# Nanobody substitutions against a Yersinia CdiI protein

The target is a CdiI immunity protein domain-containing protein from Yersinia intermedia.

Target sequence: MNKELKLFDDVLYISNAEYIYNVLHSIQKDDRLSDVIDLLDEDLLQIKYLNGSIVDVGWYPSFDESGYFKVMSIRHDDWENPIYSSTLGFSLNQLLEEIKMAISKI

Starting nanobody, numbered sequentially: QVQLQESGGGLVQPGGSLRLSCAASGSISSFRRTGWYRQAPGKQRELVAAISRAGGKYYADSVKGRFTISRDNAKNTVYLQMNSLKPEDTAVYYCTATMLFSGTEYWGQGTQVTVSS

The two are predicted to dock like this:
């Protein structure tokens, strides 16, 4: 029923997930951008729900320290019209809060 | 199963150039990223360059401006153009690929690059 999502030092439990793809599990809460920049590409986190909804996180431009995270909630495979979308710089605390917000919109 | 085959290594003088190729085989549907690691004797393996699914490129500081990674999707091949080679670039170079979603990491057998007078 619930799948585990490990983010930094937190664990979230996700209801009705078909799969969770999570690169962020390898990032520690106190890591600096320079420590993890080689991990930061467009495919960092994806939660696919049984009803077809998606929460997606990527970093843009890939491997660029001037880049940003993009967090989205998607329904009906409509990537052009997300029901939630947020961009933020490298702040792992804020990223965690934005992921929670995106999950809440599903 | 994906297999990765490197080619293009060899002996070259300092200041010279080499182009490494990495041909992918097997059941390839998508990669999150592909790239090149190297390992010199007695040293830890290090990431040299990577190219993401959308074409973003990463270079280690030691090779920026000298090496260029590229990809030819029609040939399922990744290249590493190595210019202005230095003796410290001497290493076995490994091609790698990471599958999207499964996270499975594939490695080639390695190709020796030797930069010596």
């Amino acid at each position: 029923m619930n799948k585990e999502l490990k983010l930094f030092d937190d664990v979230l439990y996700i209801s009705n997930a078909e799969y969770i793809y999570n690169v962020l599990h390898s990032i520690q809460k106190d890591d600096r951008l320079s420590d993890v920049i080689d991990l930061l590409d467009e495919d960092l986190l994806q939660i696919k729900y049984l009803n077809g909804s998606i929460v997606d996180v990527g970093w843009y431009p890939s491997f660029d320290e001037s880049g940003y995270f993009k967090v989205m909630s998607i329904r009906h495979d409509d990537w052009e019209n997300p029901i939630y979308s947020s961009t933020l710089g490298f702040s792992l605390n804020q990223l965690l809060e934005e992921i929670k917000m995106a999950i809440s919109k599903i | 199963q994906v297999q990765l085959q490197e080619s293009g290594g060899g002996l070259v003088q300092p200041g010279g150039s080499l182009r490494l190729s990495c041909a992918a085989s097997g059941s390839i549907s998508s990669f999150r990223r592909t790239g090149w690691y190297r390992q010199a004797p007695g040293k830890q393996r290090e990431l040299v360059a990577a190219i993401s699914r959308a074409g973003g490129k990463y270079y280690a500081d030691s090779v920026k401006g000298r090496f260029t990674i590229s990809r030819d999707n029609a040939k399922n091949t990744v290249y590493l153009q190595m210019n202005s080679l230095k003796p410290e670039d001497t290493a076995v170079y490994y091609c790698t690929a990471t599958m999207l979603f499964s996270g499975t990491e594939y490695w080639g057998q390695g190709t020796q690059v030797t930069v010596s007078s």

All structures and outcomes here come from computation, and none from measurement.

## CDR2 and the neighbouring loops

What do A54→G, Y58→P and F101→N do to the starting nanobody, the first parent? Binder A54 hydrogen-bonds through its backbone to target E42, Y58 rests against target D38 and F63, and F101 against target Y19 and Q46.

Result: Predicted affinity falls sharply, and the variant cannot be placed reliably. Two aromatic rings disappear while the CDR2 backbone preferences change, so no single cause stands out.

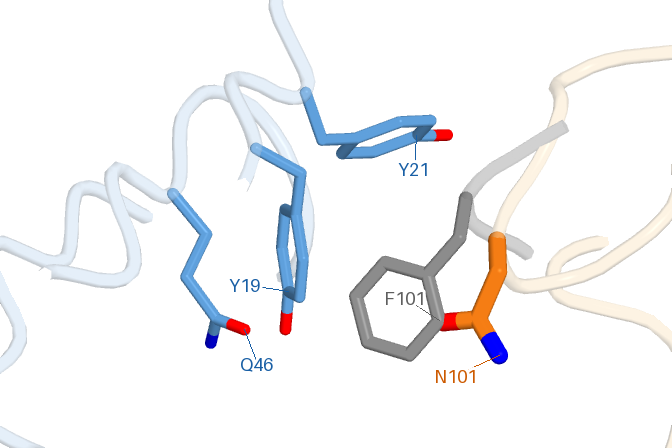
F101→N is overlaid on the parent's pose near target Y19, Y21 and Q46, with the old side chain gray, the new orange and target residues blue. Dashes in these pictures mark polar contacts in a single prediction; the text goes by what most predictions agree on, which may be fewer bonds.

What about Y58→R alone, replacing the ring that meets target D38 and F63?

Result: The predicted effect is strongly negative, with no dependable binding geometry. Arginine could pair with D38, but probably replaces tyrosine poorly against F63.

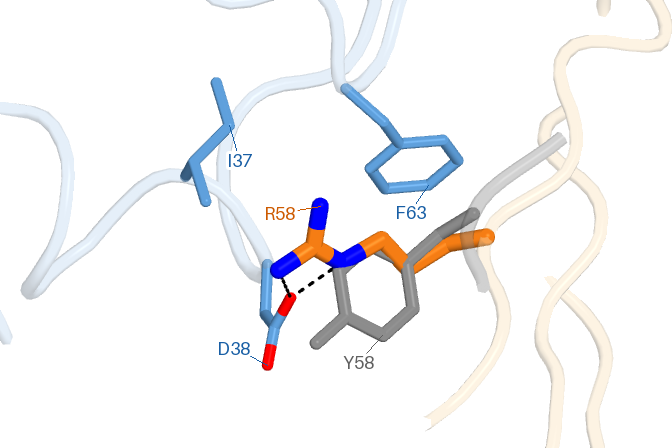
Y58→R is shown with target I37, D38 and F63.

Binder R53 forms a salt bridge with target D43. How does R53→S fare?

Result: The variant scores far below the parent, and its placement is uncertain. Serine is short and neutral, so losing the charge pair is the likely cost.

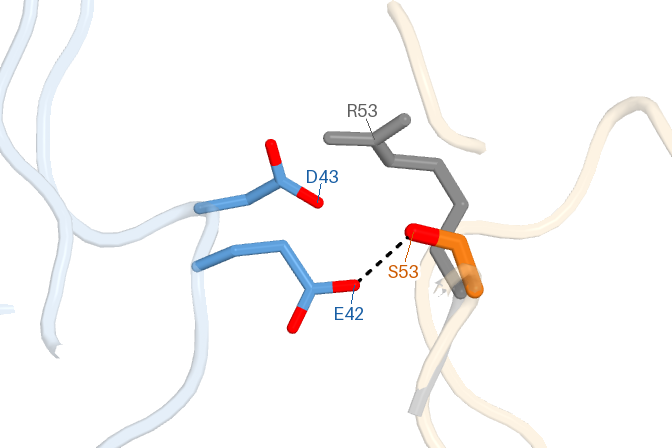
R53→S appears beside target E42 and D43.

Y58→H puts a smaller, more polar ring where tyrosine meets target D38 and F63. What follows?

Result: Predicted affinity decreases, though less than with arginine, and the pose is again unsettled. A flat ring may preserve part of tyrosine's fit.

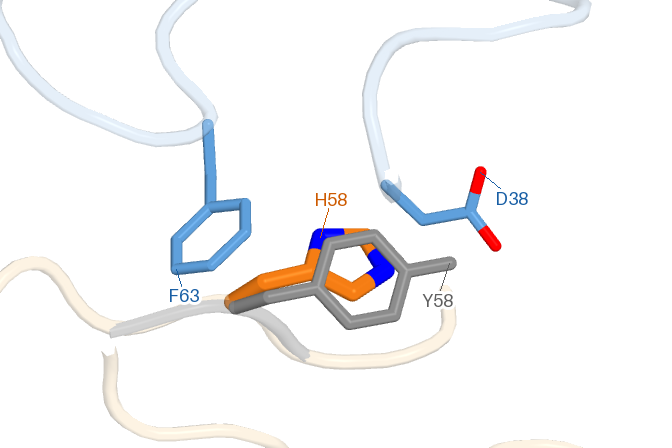
Y58→H is overlaid on the parent's pose near target D38 and F63.

What happens with R32→K, S52→Y and F101→I? Binder R32 bridges to target D41 and hydrogen-bonds to Y21 and the L39 and D43 backbone. Binder S52 hydrogen-bonds to target E42 and S62, while F101 meets target Y19 and Q46.

Result: The predicted effect is large and negative, leaving no trustworthy pose. Lysine offers fewer hydrogen bonds than arginine, and tyrosine may crowd serine's site, but neither is tested separately.

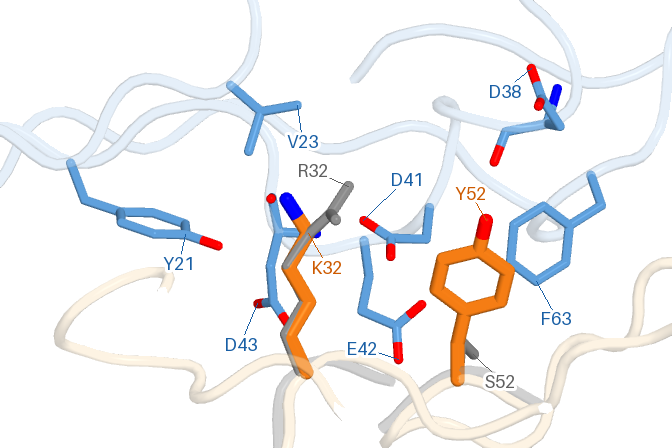
R32→K and S52→Y are overlaid on the parent's pose near target Y21, D41, E42, D43 and F63.

## CDR3 and the residues facing the acidic loop

Binder T98, in CDR3, has no consistent contact with the target. What does T98→D do?

Result: Predicted affinity rises, and this variant becomes the parent. D98 makes no consistent contact either, so contacts do not explain the gain. An effect on loop shape is one possibility.

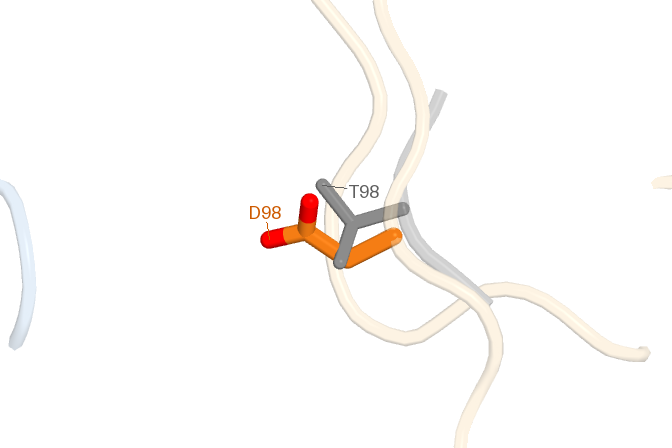
T98→D is shown with no target residue close enough to draw.

How do S52→R, G56→K and Y58→F fare together? Binder S52 bonds to target E42 and S62, G56 grazes target S62 and F63, and Y58 meets target D38 and F63.

Result: Predicted affinity falls steeply, and no clear pose emerges. Positive charge might suit this acidic surface, but two long side chains may not fit. The importance of Y58's hydroxyl remains unresolved.

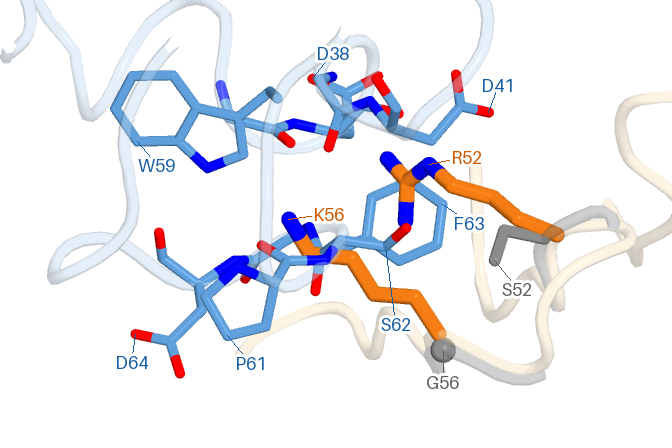
S52→R and G56→K are overlaid on the parent's pose near target D41, S62, F63 and D64.

What of R32→K, R53→Y and L100→Y? Binder R32 pairs with target D41, R53 pairs with target D43, and L100 lies against target Y21 and D43.

Result: This variant scores far below the parent and lacks a reliable placement. Removing both arginines plausibly disrupts recognition of the acidic loop, though the added ring at 100 could contribute.

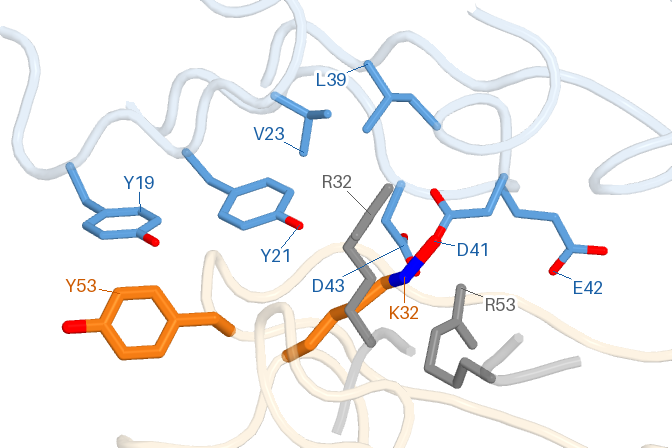
R32→K and R53→Y are shown with target Y21, D41, E42 and D43.

Consider R53→H, G56→H and Y58→H. They replace the binder's partner for target D43, a glycine near target S62, and the ring against target F63. What is expected?

Result: Predicted affinity decreases greatly, with the geometry in doubt. Mostly neutral histidine is probably a weak partner for D43, and Y58→H has already scored lower alone.

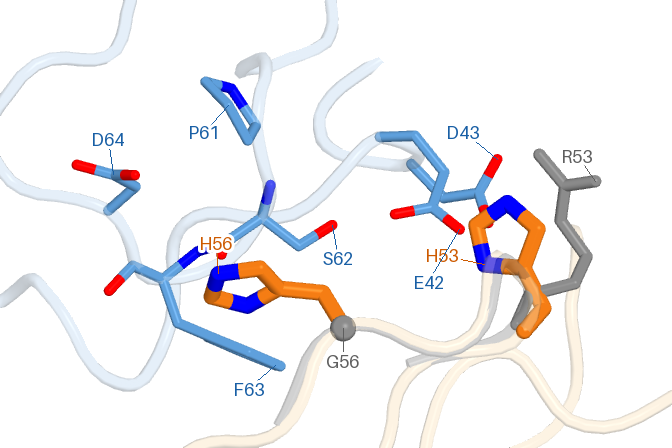
R53→H and G56→H are overlaid on the parent's pose near target E42, D43, S62 and F63.

## CDR3 and positions around the interface

What do F31→L, K57→T and G103→E do? Binder F31 has no lasting target contact, K57 brushes target F63, and G103 brushes target Y21.

Result: Predicted affinity increases greatly, and the new parent carries all three. E103 forms a salt bridge with target K3, lies against Y19 and I20, and hydrogen-bonds to the I20 backbone. Binder R32 trades its bridge to target D41 for one to D43 and gains a hydrogen bond to Q46. L31 and T57 add no contacts, making E103 the likeliest contributor, although it is not isolated.

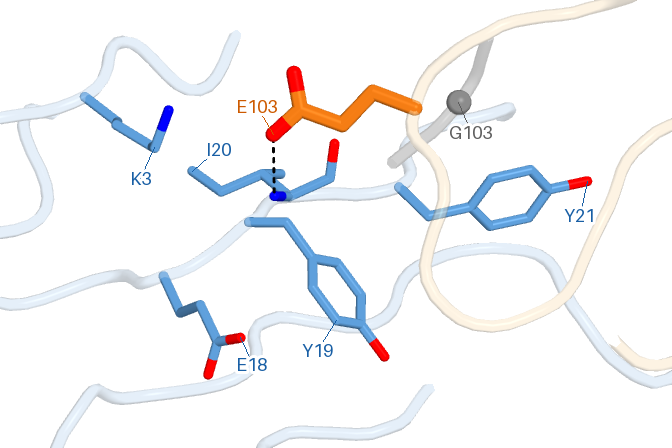
G103→E is shown with the old binder overlaid on the new pose, near target K3, Y19, I20 and Y21.

Binder D98 now hydrogen-bonds to target Y21, F101 rests against target Y19, and E103 pairs with target K3. What follows from D98→L, F101→Y and E103→P?

Result: The predicted effect is strongly negative. L98 meets target Y21 without a hydrogen bond, P103 only skims I20 and Y21, and Y101 touches Y19 and Q46. The lost polar bonds are the probable cost, since leucine and proline cannot replace either carboxylate.

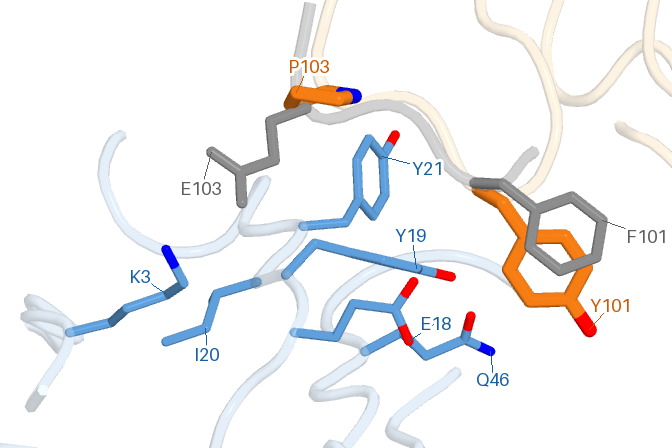
E103→P and F101→Y are shown with target K3, Y19, I20, Y21 and Q46.

How do S52→E, R53→N and F101→G compare? The original binder residues engage target E42 and S62, D43, and Y19, respectively.

Result: The variant scores far below the parent, with no settled pose. Adding an acid and removing a base beside an acidic loop probably causes repulsion, and glycine also gives up the ring against Y19.

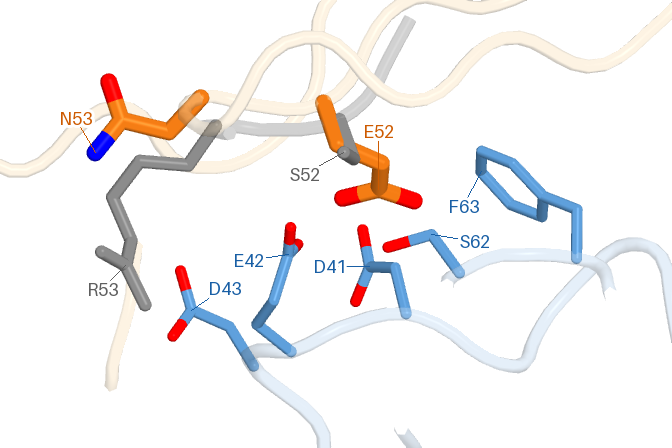
S52→E and R53→N are overlaid on the parent's pose near target D41, E42, D43, S62 and F63.

D98→Q swaps the binder aspartate bonded to target Y21 for a longer, neutral amide. What happens?

Result: Predicted affinity falls markedly. Q98 only grazes Y21, while binder R32 moves its salt bridge from target D43 back to D41 and loses its bond to Q46. The short carboxylate may both accept Y21's hydrogen bond and help position R32.

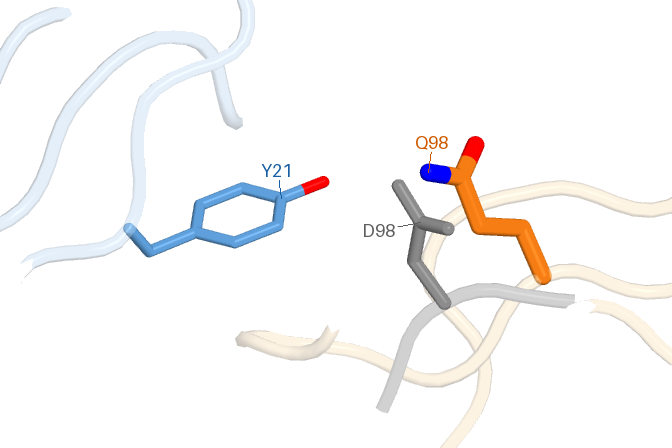
D98→Q appears beside target Y21.

## Individual sites across the three loops

What about A50→T, S52→D and T57→Y? Binder A50 and T57 lightly touch target F63, while S52 bonds to target E42 and S62.

Result: Predicted affinity decreases sharply, and the placement is unreliable. Aspartate may be repelled by target D41 and E42, while the other substitutions could crowd F63.

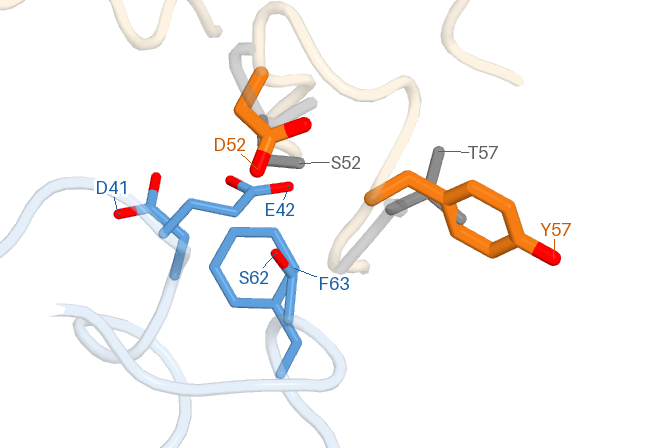
S52→D and T57→Y are overlaid on the parent's pose near target D41, E42, S62 and F63.

What does the compact, nonpolar D98→V do at the hydrogen bond to target Y21?

Result: Its predicted effect is large and negative, and no dependable pose remains. Valine's side chain cannot hydrogen-bond. With threonine, leucine and glutamine also in lower-scoring designs, the preference appears specific to aspartate.

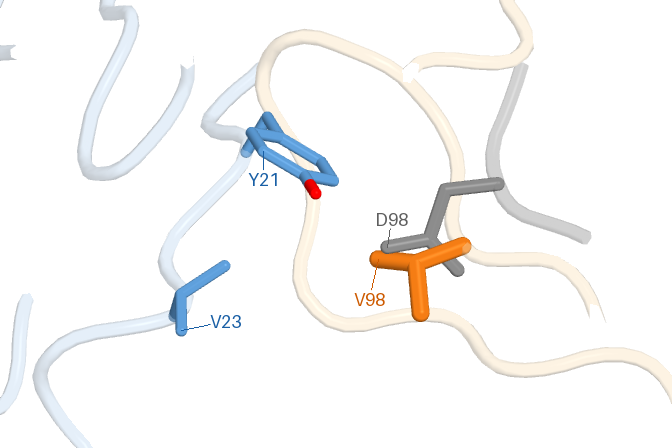
D98→V is overlaid on the parent's pose near target Y21 and V23.

Binder S52 sits against target D41 and F63 and bonds to E42 and S62. How does S52→M fare alone?

Result: It scores far below the parent, with an uncertain pose. Methionine is larger and lacks the hydroxyl. Every replacement tried here is bulkier than serine, which suggests a tight polar site.

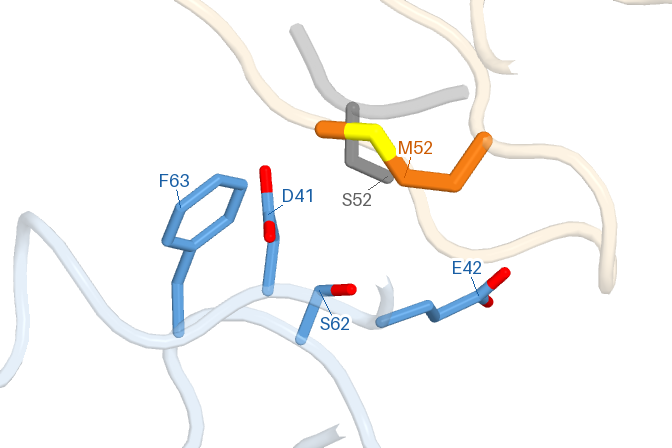
S52→M is shown with target D41, E42, S62 and F63.

Binder R32 lies against target Y21, pairs with D43 and hydrogen-bonds to Q46. What does R32→G do?

Result: Predicted affinity falls a long way. G32 keeps no consistent contact, and binder E103 loses its bridge to target K3. New contacts from binder L100 to target Y21 and D43, and from F101 to Q46, do not compensate. The arginine seems to support the interface beyond its own bonds.

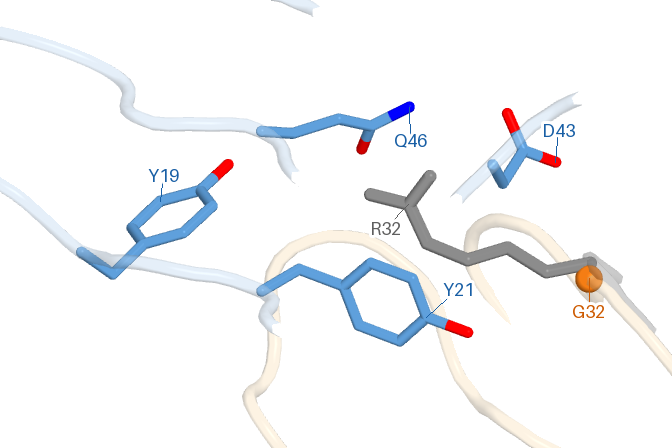
R32→G is shown with target Y19, Y21, D43 and Q46.

F101→Y adds a hydroxyl to the binder ring against target Y19. What is its effect alone?

Result: Predicted affinity is essentially unchanged, and the parent keeps F101. Y101 meets Y19 too, so the hydroxyl seems to add little. This points to D98→L, E103→P or both as the cause of the earlier combined loss.

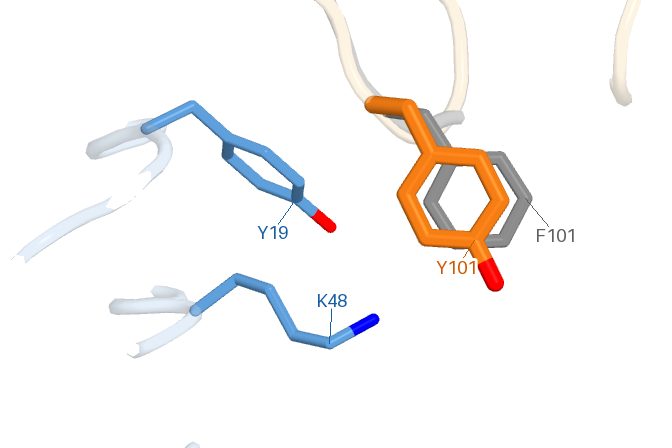
F101→Y appears beside target Y19 and K48.

Y58→S keeps a hydroxyl but removes the ring against target D38 and F63. What follows?

Result: The predicted effect is strongly negative, even though S58 hydrogen-bonds to D38 and still touches F63. One new bond apparently cannot replace tyrosine's broad surface.

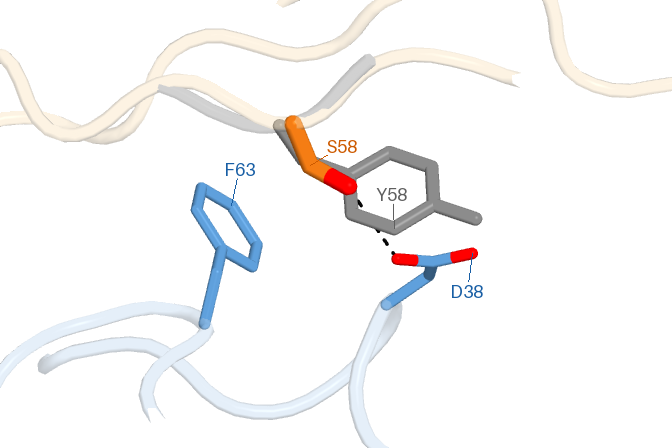
Y58→S is shown with target D38 and F63.

## What this target wants from a binder

The best design carries F31→L, K57→T, T98→D and G103→E. It scores far above the starting nanobody and has a confidently modelled interface.

Final sequence: QVQLQESGGGLVQPGGSLRLSCAASGSISSLRRTGWYRQAPGKQRELVAAISRAGGTYYADSVKGRFTISRDNAKNTVYLQMNSLKPEDTAVYYCTADMLFSETEYWGQGTQVTVSS

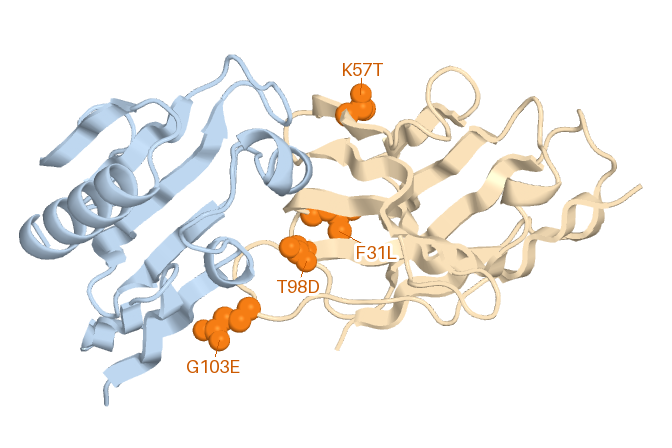
The final complex shows the target in pale blue and the binder in pale orange, with side chains that differ from the start as orange spheres.

At the target's acidic loop, the predictions favor binder arginines at 32 and 53, both paired with target D43, and a small serine at 52 bonded to target E42 and S62. Tyrosine is preferred at 58, against target D38 and F63. Binder R33, L47 and A54 also contact this region, but their individual importance is untested.

Along the target's strands, the predictions favor acidic CDR3 residues: D98 for target Y21 and, on less direct evidence, E103 for target K3 and the I20 backbone. Either phenylalanine or tyrosine serves at 101, against target Y19.

They disfavor bulk or negative charge at 52, removing either arginine, neutral replacements at 98, and trading Y58 for a smaller or charged side chain. Charge is best matched locally, with basic residues facing the acidic loop and acidic ones facing target Y21 and K3.